Side-chain changes in a minibinder against a Microcystis PEP-CTERM protein

The surface this binder covers is mostly loop, with a few strand residues running through it. It belongs to a PEP-CTERM sorting domain-containing protein from Microcystis, and it is a largely polar patch, rich in asparagine and threonine, with some charged and hydrophobic side chains among them. The minibinder, 65 residues long, lays two helices and their connecting loop across it. All the structures and binding effects here are model predictions, so experiments might show something different.

The target sequence is: MLASSSSLFVLMGGINPVRAAVLIGNLPQTNDNSPATTRSTDVRAFSFTLPAGNNYSLDNAILRLSGYDATESLRIQIRDDNGGSNPGSTVLASFTSPVGQGAANFSYTFTPTSPFTFNAGTKYWLYFQPISGTVTWRGSNPPEALTGIATFTNNRVSNNSGATFANVTFVGSFQINATEIAGPVASTPEPGAIAALSLFGLGLLGVKGRRN

The starting binder sequence is: MMSDDQYKKDIKILSKIKKVLSDRLNDMEENLEDDDEEGDKEHETIFFIKSQVEQRIERDEKAIQ

Modelled complex:
């Protein structure tokens, strides 16, 4: 009776996980007591860097805003880094702006207009600019700590539509959600020479790179 | 309560103040380096003040419509 199977259960590669995650954010907010009013000639932008390892598919961004009226629209983008710690000129992703809900503090979900993948080890910018009018980005006071798999690095504001930038300490309440893109699973044994699997000698070593 | 002409005068004064603040902010954004904490605090303060001036201009503009 033995036989059968102890010979091999197939070593099934693991199921590749597809996990929604907080890429970076500070929601839920404790309060909305720190306002950052932003007009169409202003830009607010901050950078974050993905760790080594997996890529992530962008799901959405949630921003806590007030004074966003139904007649207004917002430019929200993911951009590259310019190499000098400011947002780059390449728009990597854009978002559809939800309809503004008026004066109240509200959490708005921005959905990408087309699929976008964050690459491991790469620095990106979230770039926020009203197209017309004035919108207030709400933050907590005192500020909330940022959480997620990416690391926050630089925080900038522009008074001239992104022509130049300066440092700012304000961090609005936001969250970027993304889904882990499954990496390759460990390969099943693949005996070229099936040879009885003596091939499984322990020389199989190709997985060292997962340690980063 | 202010008349329309008083709002227009207020907007004119506030617009001059806004221009001064914007010019200062642009100059600072061209010249500040990343490790100048005092400069960064000054820029952020001036940016906030400009935003308050802009909000008042908007309120005045709505009041005369």
């Amino acid at each position: 009776m033995l036989a059968s199977s102890s010979s091999l259960f197939v070593l099934m590669g693991g199921i590749n996980p597809v996990r929604a995650a907080v890429l970076i954010g500070n929601l839920p907010q404790t309060n909305d007591n720190s306002p950052a009013t932003t007009r169409s000639t202003d830009v607010r932008a901050f950078s974050f860097t993905l760790p080594a390892g997996n890529n992530y598919s962008l799901d959405n961004a949630i921003l806590r805003l007030s004074g966003y009226d139904a007649t207004e629209s917002l430019r929200i983008q993911i951009r590259d880094d310019n190499g000098g710690s400011n947002p780059g000129s390449t728009v990597l992703a854009s978002f559809t702006s939800p309809v503004g809900q008026g004066a109240a503090n509200f959490s708005y979900t921005f959905t990408p207009t087309s699929p976008f993948t964050f690459n491991a080890g790469t620095k990106y910018w979230l770039y926020f600019q009203p197209i017309s009018g004035t919108v207030t980005w709400r933050g907590s006071n005192p500020p909330e700590a940022l959480t997620g798999i990416a690391t926050f690095t630089n925080n900038r504001v522009s008074n001239n539509s992104g022509a130049t930038f300066a440092n700012v300490t304000f961090v609005g309440s936001f969250q970027i959600n993304a889904t882990e893109i499954a990496g390759p699973v460990a390969s099943t044994p693949e005996p070229g020479a099936i040879a009885a699997l003596s091939l499984f000698g322990l020389g199989l070593l190709g997985v060292k790179g997962r340690r980063n | 309560m202010m008349s329309d002409d008083q709002y227009k005068k207020d907007i004119k004064i506030l617009s001059k103040i806004k221009k001064v603040l914007s010019d200062r902010l642009n100059d600072m954004e061209e010249n500040l380096e990343d490790d100048d904490e005092e400069g960064d605090k000054e820029h952020e303060t001036i940016f906030f003040i400009k935003s308050q001036v802009e909000q008042r201009i908007e309120r005045d503009e709505k009041a005369i419509q």

The binder's first helix runs past target N159, N160 and T164. Its second helix stretches from the target's A166 to F170 segment, over D42, to T37, R39 and T134. Each variant is made from the best design so far, which I call the parent sequence, and is compared with it.

The change E29V is flagged for a large predicted loss of affinity. In the parent sequence E29, on the first helix, lies against target S158, N159, T164 and F165, hydrogen bonding to T164 and the N159 backbone. With valine the binder cannot be placed reliably. A short, branched hydrocarbon presumably has neither the reach nor the polar groups for this site, and E29 stays.

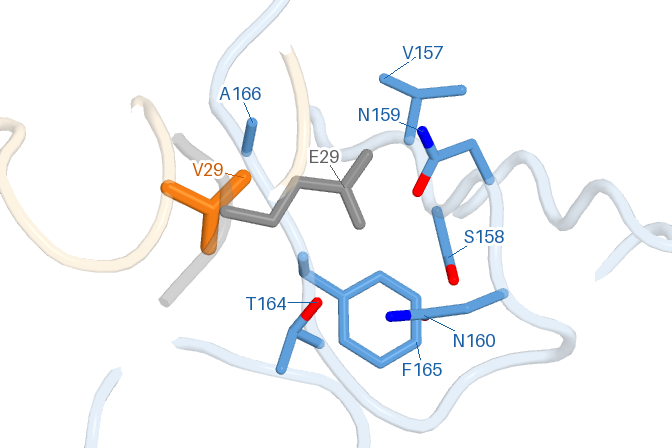
E29V beside target S158, N159, T164 and F165, with the old side chain in gray, the new one in orange and target residues in blue. In every panel, a dashed line is a polar contact in that particular model; only those that persist from model to model count as bonds in the text.

With E29W, computed affinity for the target worsens sharply. Again there is no trustworthy pose to inspect. Tryptophan has plenty of reach, so size alone seems insufficient, and my reading is that the target loop prefers a slim, flexible side chain with a polar tip. The parent sequence is unchanged.

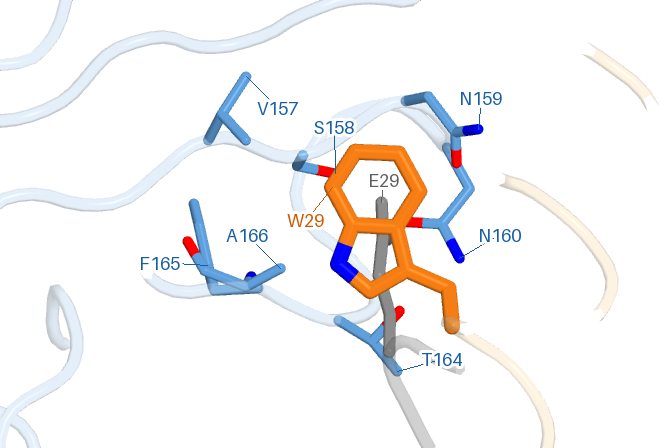
E29W among target residues V157 to N160 and T164 to A166.

Compared with the parent sequence, the binder carrying Q55T shows a predicted gain in affinity. On the second helix, Q55 hydrogen bonds to target T37, whereas threonine bonds to target R39. Binder S51 also picks up a hydrogen bond to R39, and binder E29 adds one to target N159. In exchange, binder S22 loses its backbone bond to N159, E29 comes away from target S158, and binder K50 loses its salt bridge to target D42. The shorter side chain may let the helix settle around R39 well enough to outweigh those losses. Q55T is carried forward.

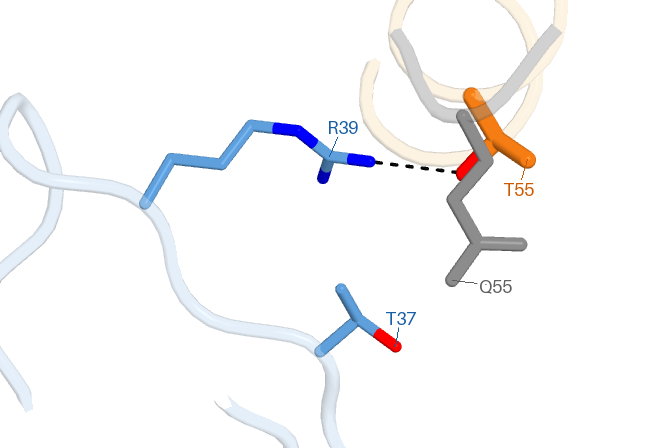
Q55T with target T37 and R39.

The L25T variant is predicted to underperform the parent sequence by a wide margin. L25, on the first helix, rests against target N159, and with threonine there the model finds no convincing binding mode. Threonine offers less nonpolar surface and is a poorer helix former, and either could be responsible. Leucine is retained.

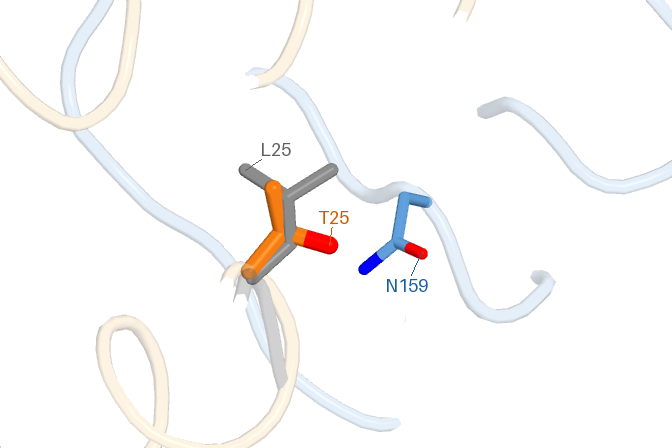
L25T next to target N159, with the variant laid onto the earlier design's pose.

F47M draws a flag for a steep drop in predicted affinity. F47 projects from the second helix onto target D42, V157, S158 and N159, in the middle of the site. The methionine variant has no dependable pose. Since methionine is also hydrophobic, I suspect that the breadth and rigidity of the ring are what count. The parent sequence keeps F47.

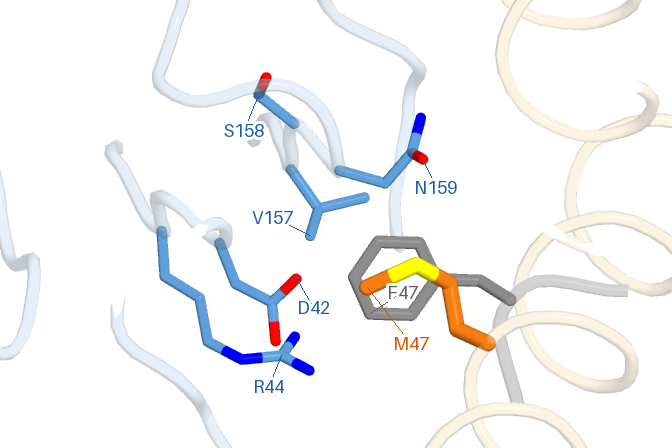
F47M facing target D42, R44, V157, S158 and N159.

With T55S, modelled affinity for the target is about maintained. Serine makes the same hydrogen bond to target R39 as threonine does, which suggests that the useful feature is a hydroxyl close to the helix and that the methyl group adds little. T55 stays in the parent sequence.

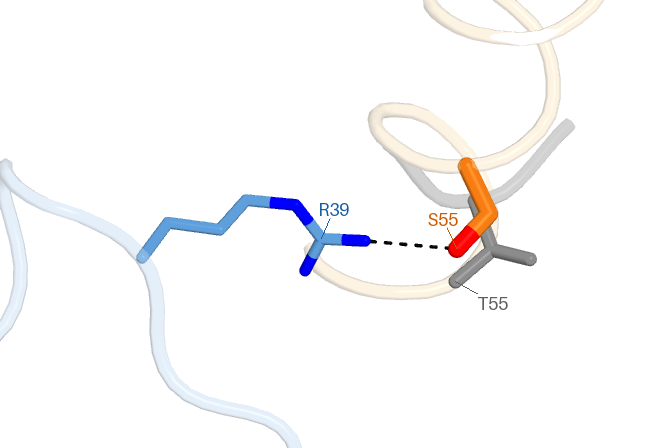
T55S beside target R39.

Relative to the parent sequence, the binder with D40T gains predicted affinity. D40, early in the second helix, both touches and hydrogen bonds to target N167, and threonine keeps only the packing. Elsewhere binder E29 now meets target A166 and binder E30 meets target T164, while binder F47 loses touch with target S158. These contacts do not readily explain the gain, though removing a charge from a very acidic stretch of the binder might help. D40T joins the parent sequence.

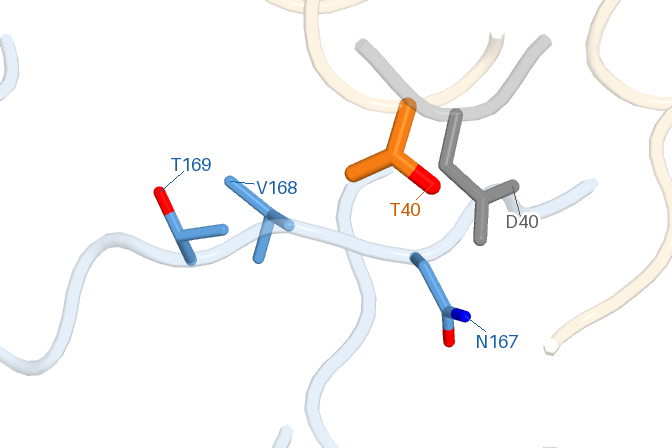
D40T with target N167, V168 and T169.

The variant combining D5P, E29Q and T40N is expected to outperform the parent sequence in binding. Binder position 5 makes no lasting contact with the target as either aspartate or proline. Q29 keeps the packing against target S158, N159, T164 and F165, along with the hydrogen bonds to T164 and the N159 backbone. It gives up the contact with target A166 and the bond to the N159 side chain, but adds bonds to target N160 and the T164 backbone. Binder N40 still lies against target N167 and now bonds to its backbone.

Nearby, binder S22 gains side-chain and backbone hydrogen bonds to target N159, and binder N26 trades its bond to target N160 for packing. Amides both donate and accept hydrogen bonds, which plausibly suits exposed loop backbone, but the changes arrive together and none can be credited alone. All three are carried forward.

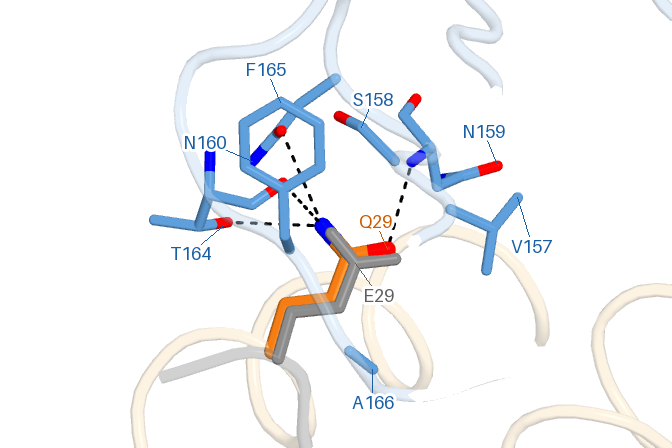
E29Q with target S158, N159, N160, T164 and F165.

E58Q is flagged for a predicted loss of affinity. E58, far along the second helix, forms a salt bridge with target R39 and a hydrogen bond with target T134, and glutamine preserves only the latter. Binder S51 and T55 lose their bonds to R39 as well, and that arginine now sits near the positive charge of binder K18. The carboxylate probably holds R39 where its other partners can reach it. E58 stays.

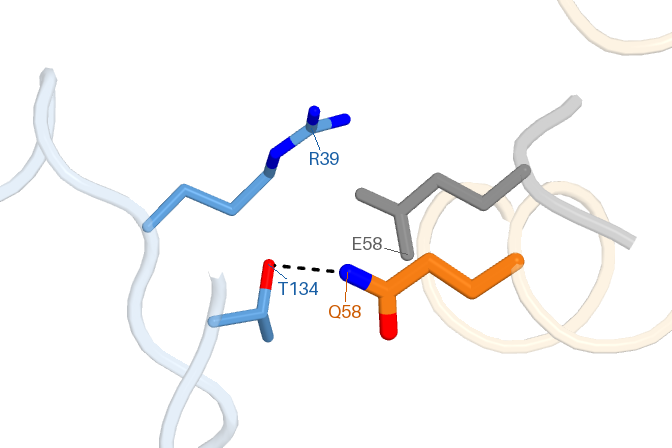
E58Q with target R39 and T134.

With E44Y, computed affinity falls a long way. E44, on the second helix, fits against target V168 and T169, hydrogen bonding to the T169 side chain and to the backbone of T169 and F170. The tyrosine variant cannot be positioned with any certainty. A carboxylate can gather neighboring backbone NH groups around itself, an arrangement that a bulky phenol is unlikely to reproduce. The change is dropped.

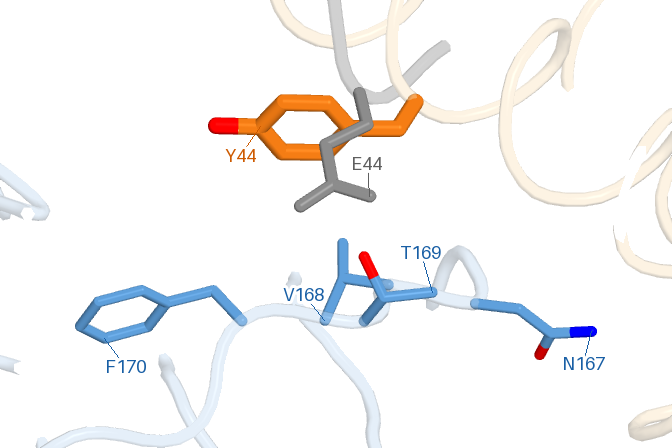
E44Y against target N167, V168, T169 and F170.

Set against the parent sequence, the binder carrying K50Y shows a large loss of modelled affinity. In the current parent sequence K50, on the second helix, has a salt bridge to target D42 and a hydrogen bond to target N159. Tyrosine instead leans on target T37 and R39, and the binder shifts. Binder S22 and L25 let go of N159, binder S22 and N26 bond to R39, and binder H43 bonds to N159. The lysine appears to help set the register of the helices on the target, and it is kept.

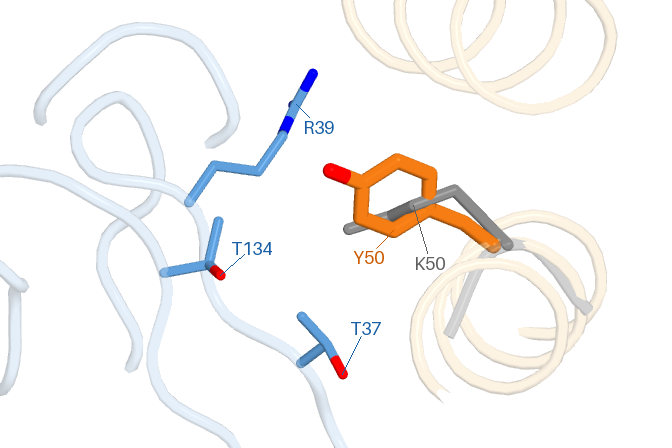
K50Y near target T37, R39 and T134, with the old binder laid onto the new pose.

The variant with S22L, L25T and Q29H falls far short of the parent sequence in predicted binding. All three changes are on the first helix. L22 merely touches target N159 where serine hydrogen bonds to it, and T25 replaces leucine's packing on N159 with a hydrogen bond. H29 contacts target S158, F165 and A166 but makes none of glutamine's hydrogen bonds. Binder N26 and E30 also lose their packing on target N160 and T164, respectively, and binder K50 loses its bond to N159. The polar network around this loop looks badly eroded, although L25T is damaging by itself in an earlier background and the blame cannot be divided. None of these changes is kept.

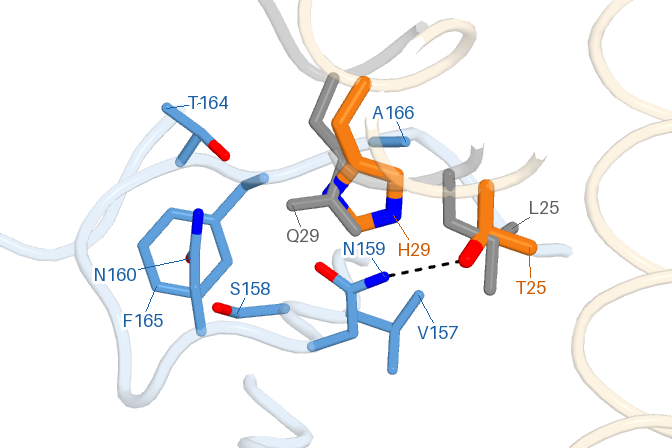
Q29H and L25T with target V157 to N160 and T164 to A166.

E44S raises a flag for a large predicted loss of affinity. Serine only grazes target V168, and glutamate's hydrogen bonds to target T169 and F170 are gone. Farther off, binder S22 loses a bond to target N159 and binder S51 loses one to the backbone of target T37. Taken with the tyrosine result, this suggests that a hydroxyl is no substitute for a carboxylate held at the right distance. E44 remains.

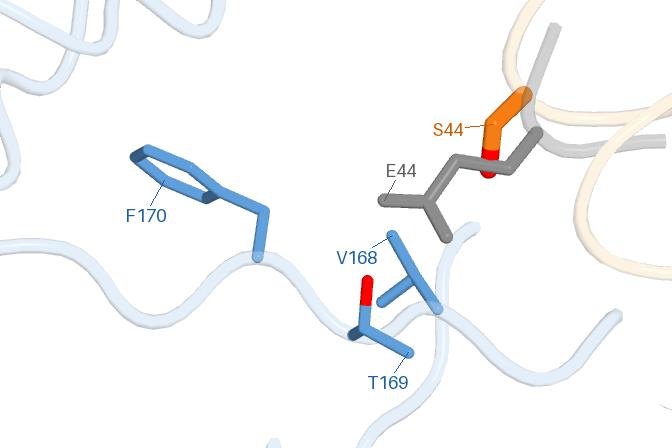
E44S with target V168, T169 and F170.

With E54K, expected affinity for the target is much worse. E54, on the second helix, lies along target R39 and forms a salt bridge with it, while also sitting near the negative charge of target D42. Lysine might in principle pair with D42, yet the variant yields no credible pose. I infer that attraction to R39 matters more than repulsion from D42. The parent sequence stands.

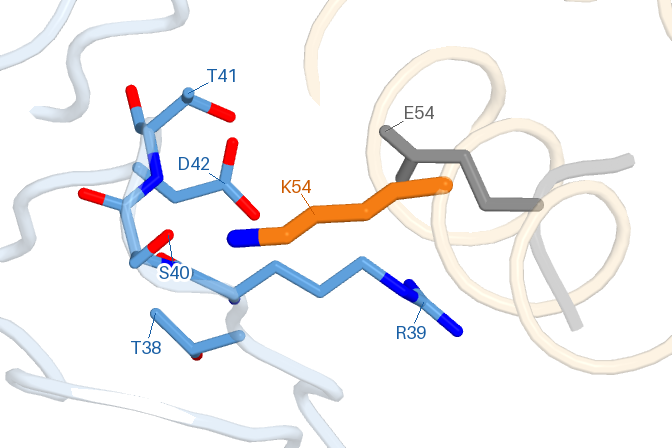
E54K beside target T38 to D42, including R39, with the variant laid onto the earlier design's pose.

In comparison with the parent sequence, the binder carrying E44Q, K50R and E54Q shows a severe predicted loss of affinity. Its placement is too uncertain for new contacts to be read. The changes look conservative, but they neutralize the carboxylates facing target T169, F170 and R39, and put a broader cation between target D42 and N159. Any of these could contribute, and this variant does not separate them. It is set aside.

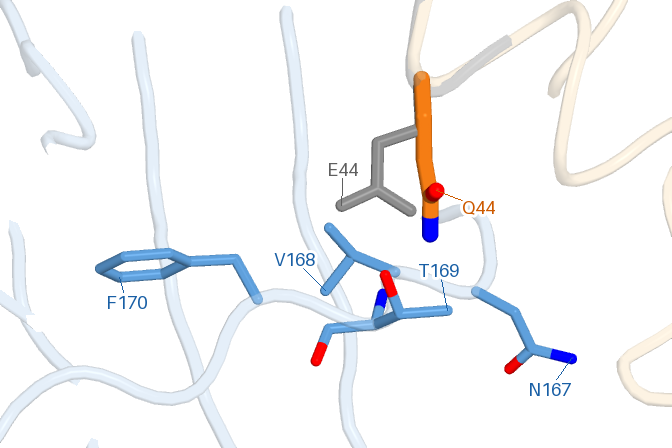
E44Q near target N167 to F170, with the variant laid onto the earlier design's pose.

The best design overall differs from the start by D5P, E29Q, D40N and Q55T. It is predicted to bind far better than the starting binder, and its interface is modelled with confidence.

Its sequence is: MMSDPQYKKDIKILSKIKKVLSDRLNDMQENLEDDDEEGNKEHETIFFIKSQVETRIERDEKAIQ

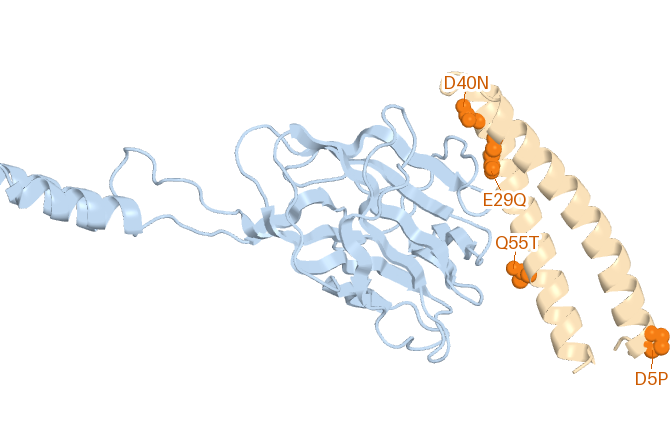
The whole final complex, with the target in pale blue, the binder in pale orange and the side chains that differ from the start as orange spheres.

What the predictions favor on this target is a small packed center surrounded by well-placed polar groups. At the center, the binder does best with leucine at 25 and phenylalanine at 47 against target N159, and with lysine at 50 linking that asparagine to target D42. Binder position 29 calls for a long, flexible side chain that can hydrogen bond to the target's loop backbone, either glutamate or, as in the best design, glutamine, accompanied by binder S22 and N26.

At one end of the second helix, the models favor glutamate at binder position 44 for the backbone of target T169 and F170, and a neutral polar residue at 40 beside target N167. At the other end they favor surrounding target R39 with binder glutamates at 54 and 58 and small hydroxyl side chains at 51 and 55, where threonine and serine serve about equally at 55. They argue against valine or tryptophan at binder position 29, threonine at 25, methionine at 47, tyrosine at 44 or 50, a short side chain at 44, and removing or reversing the negative charges that face target R39.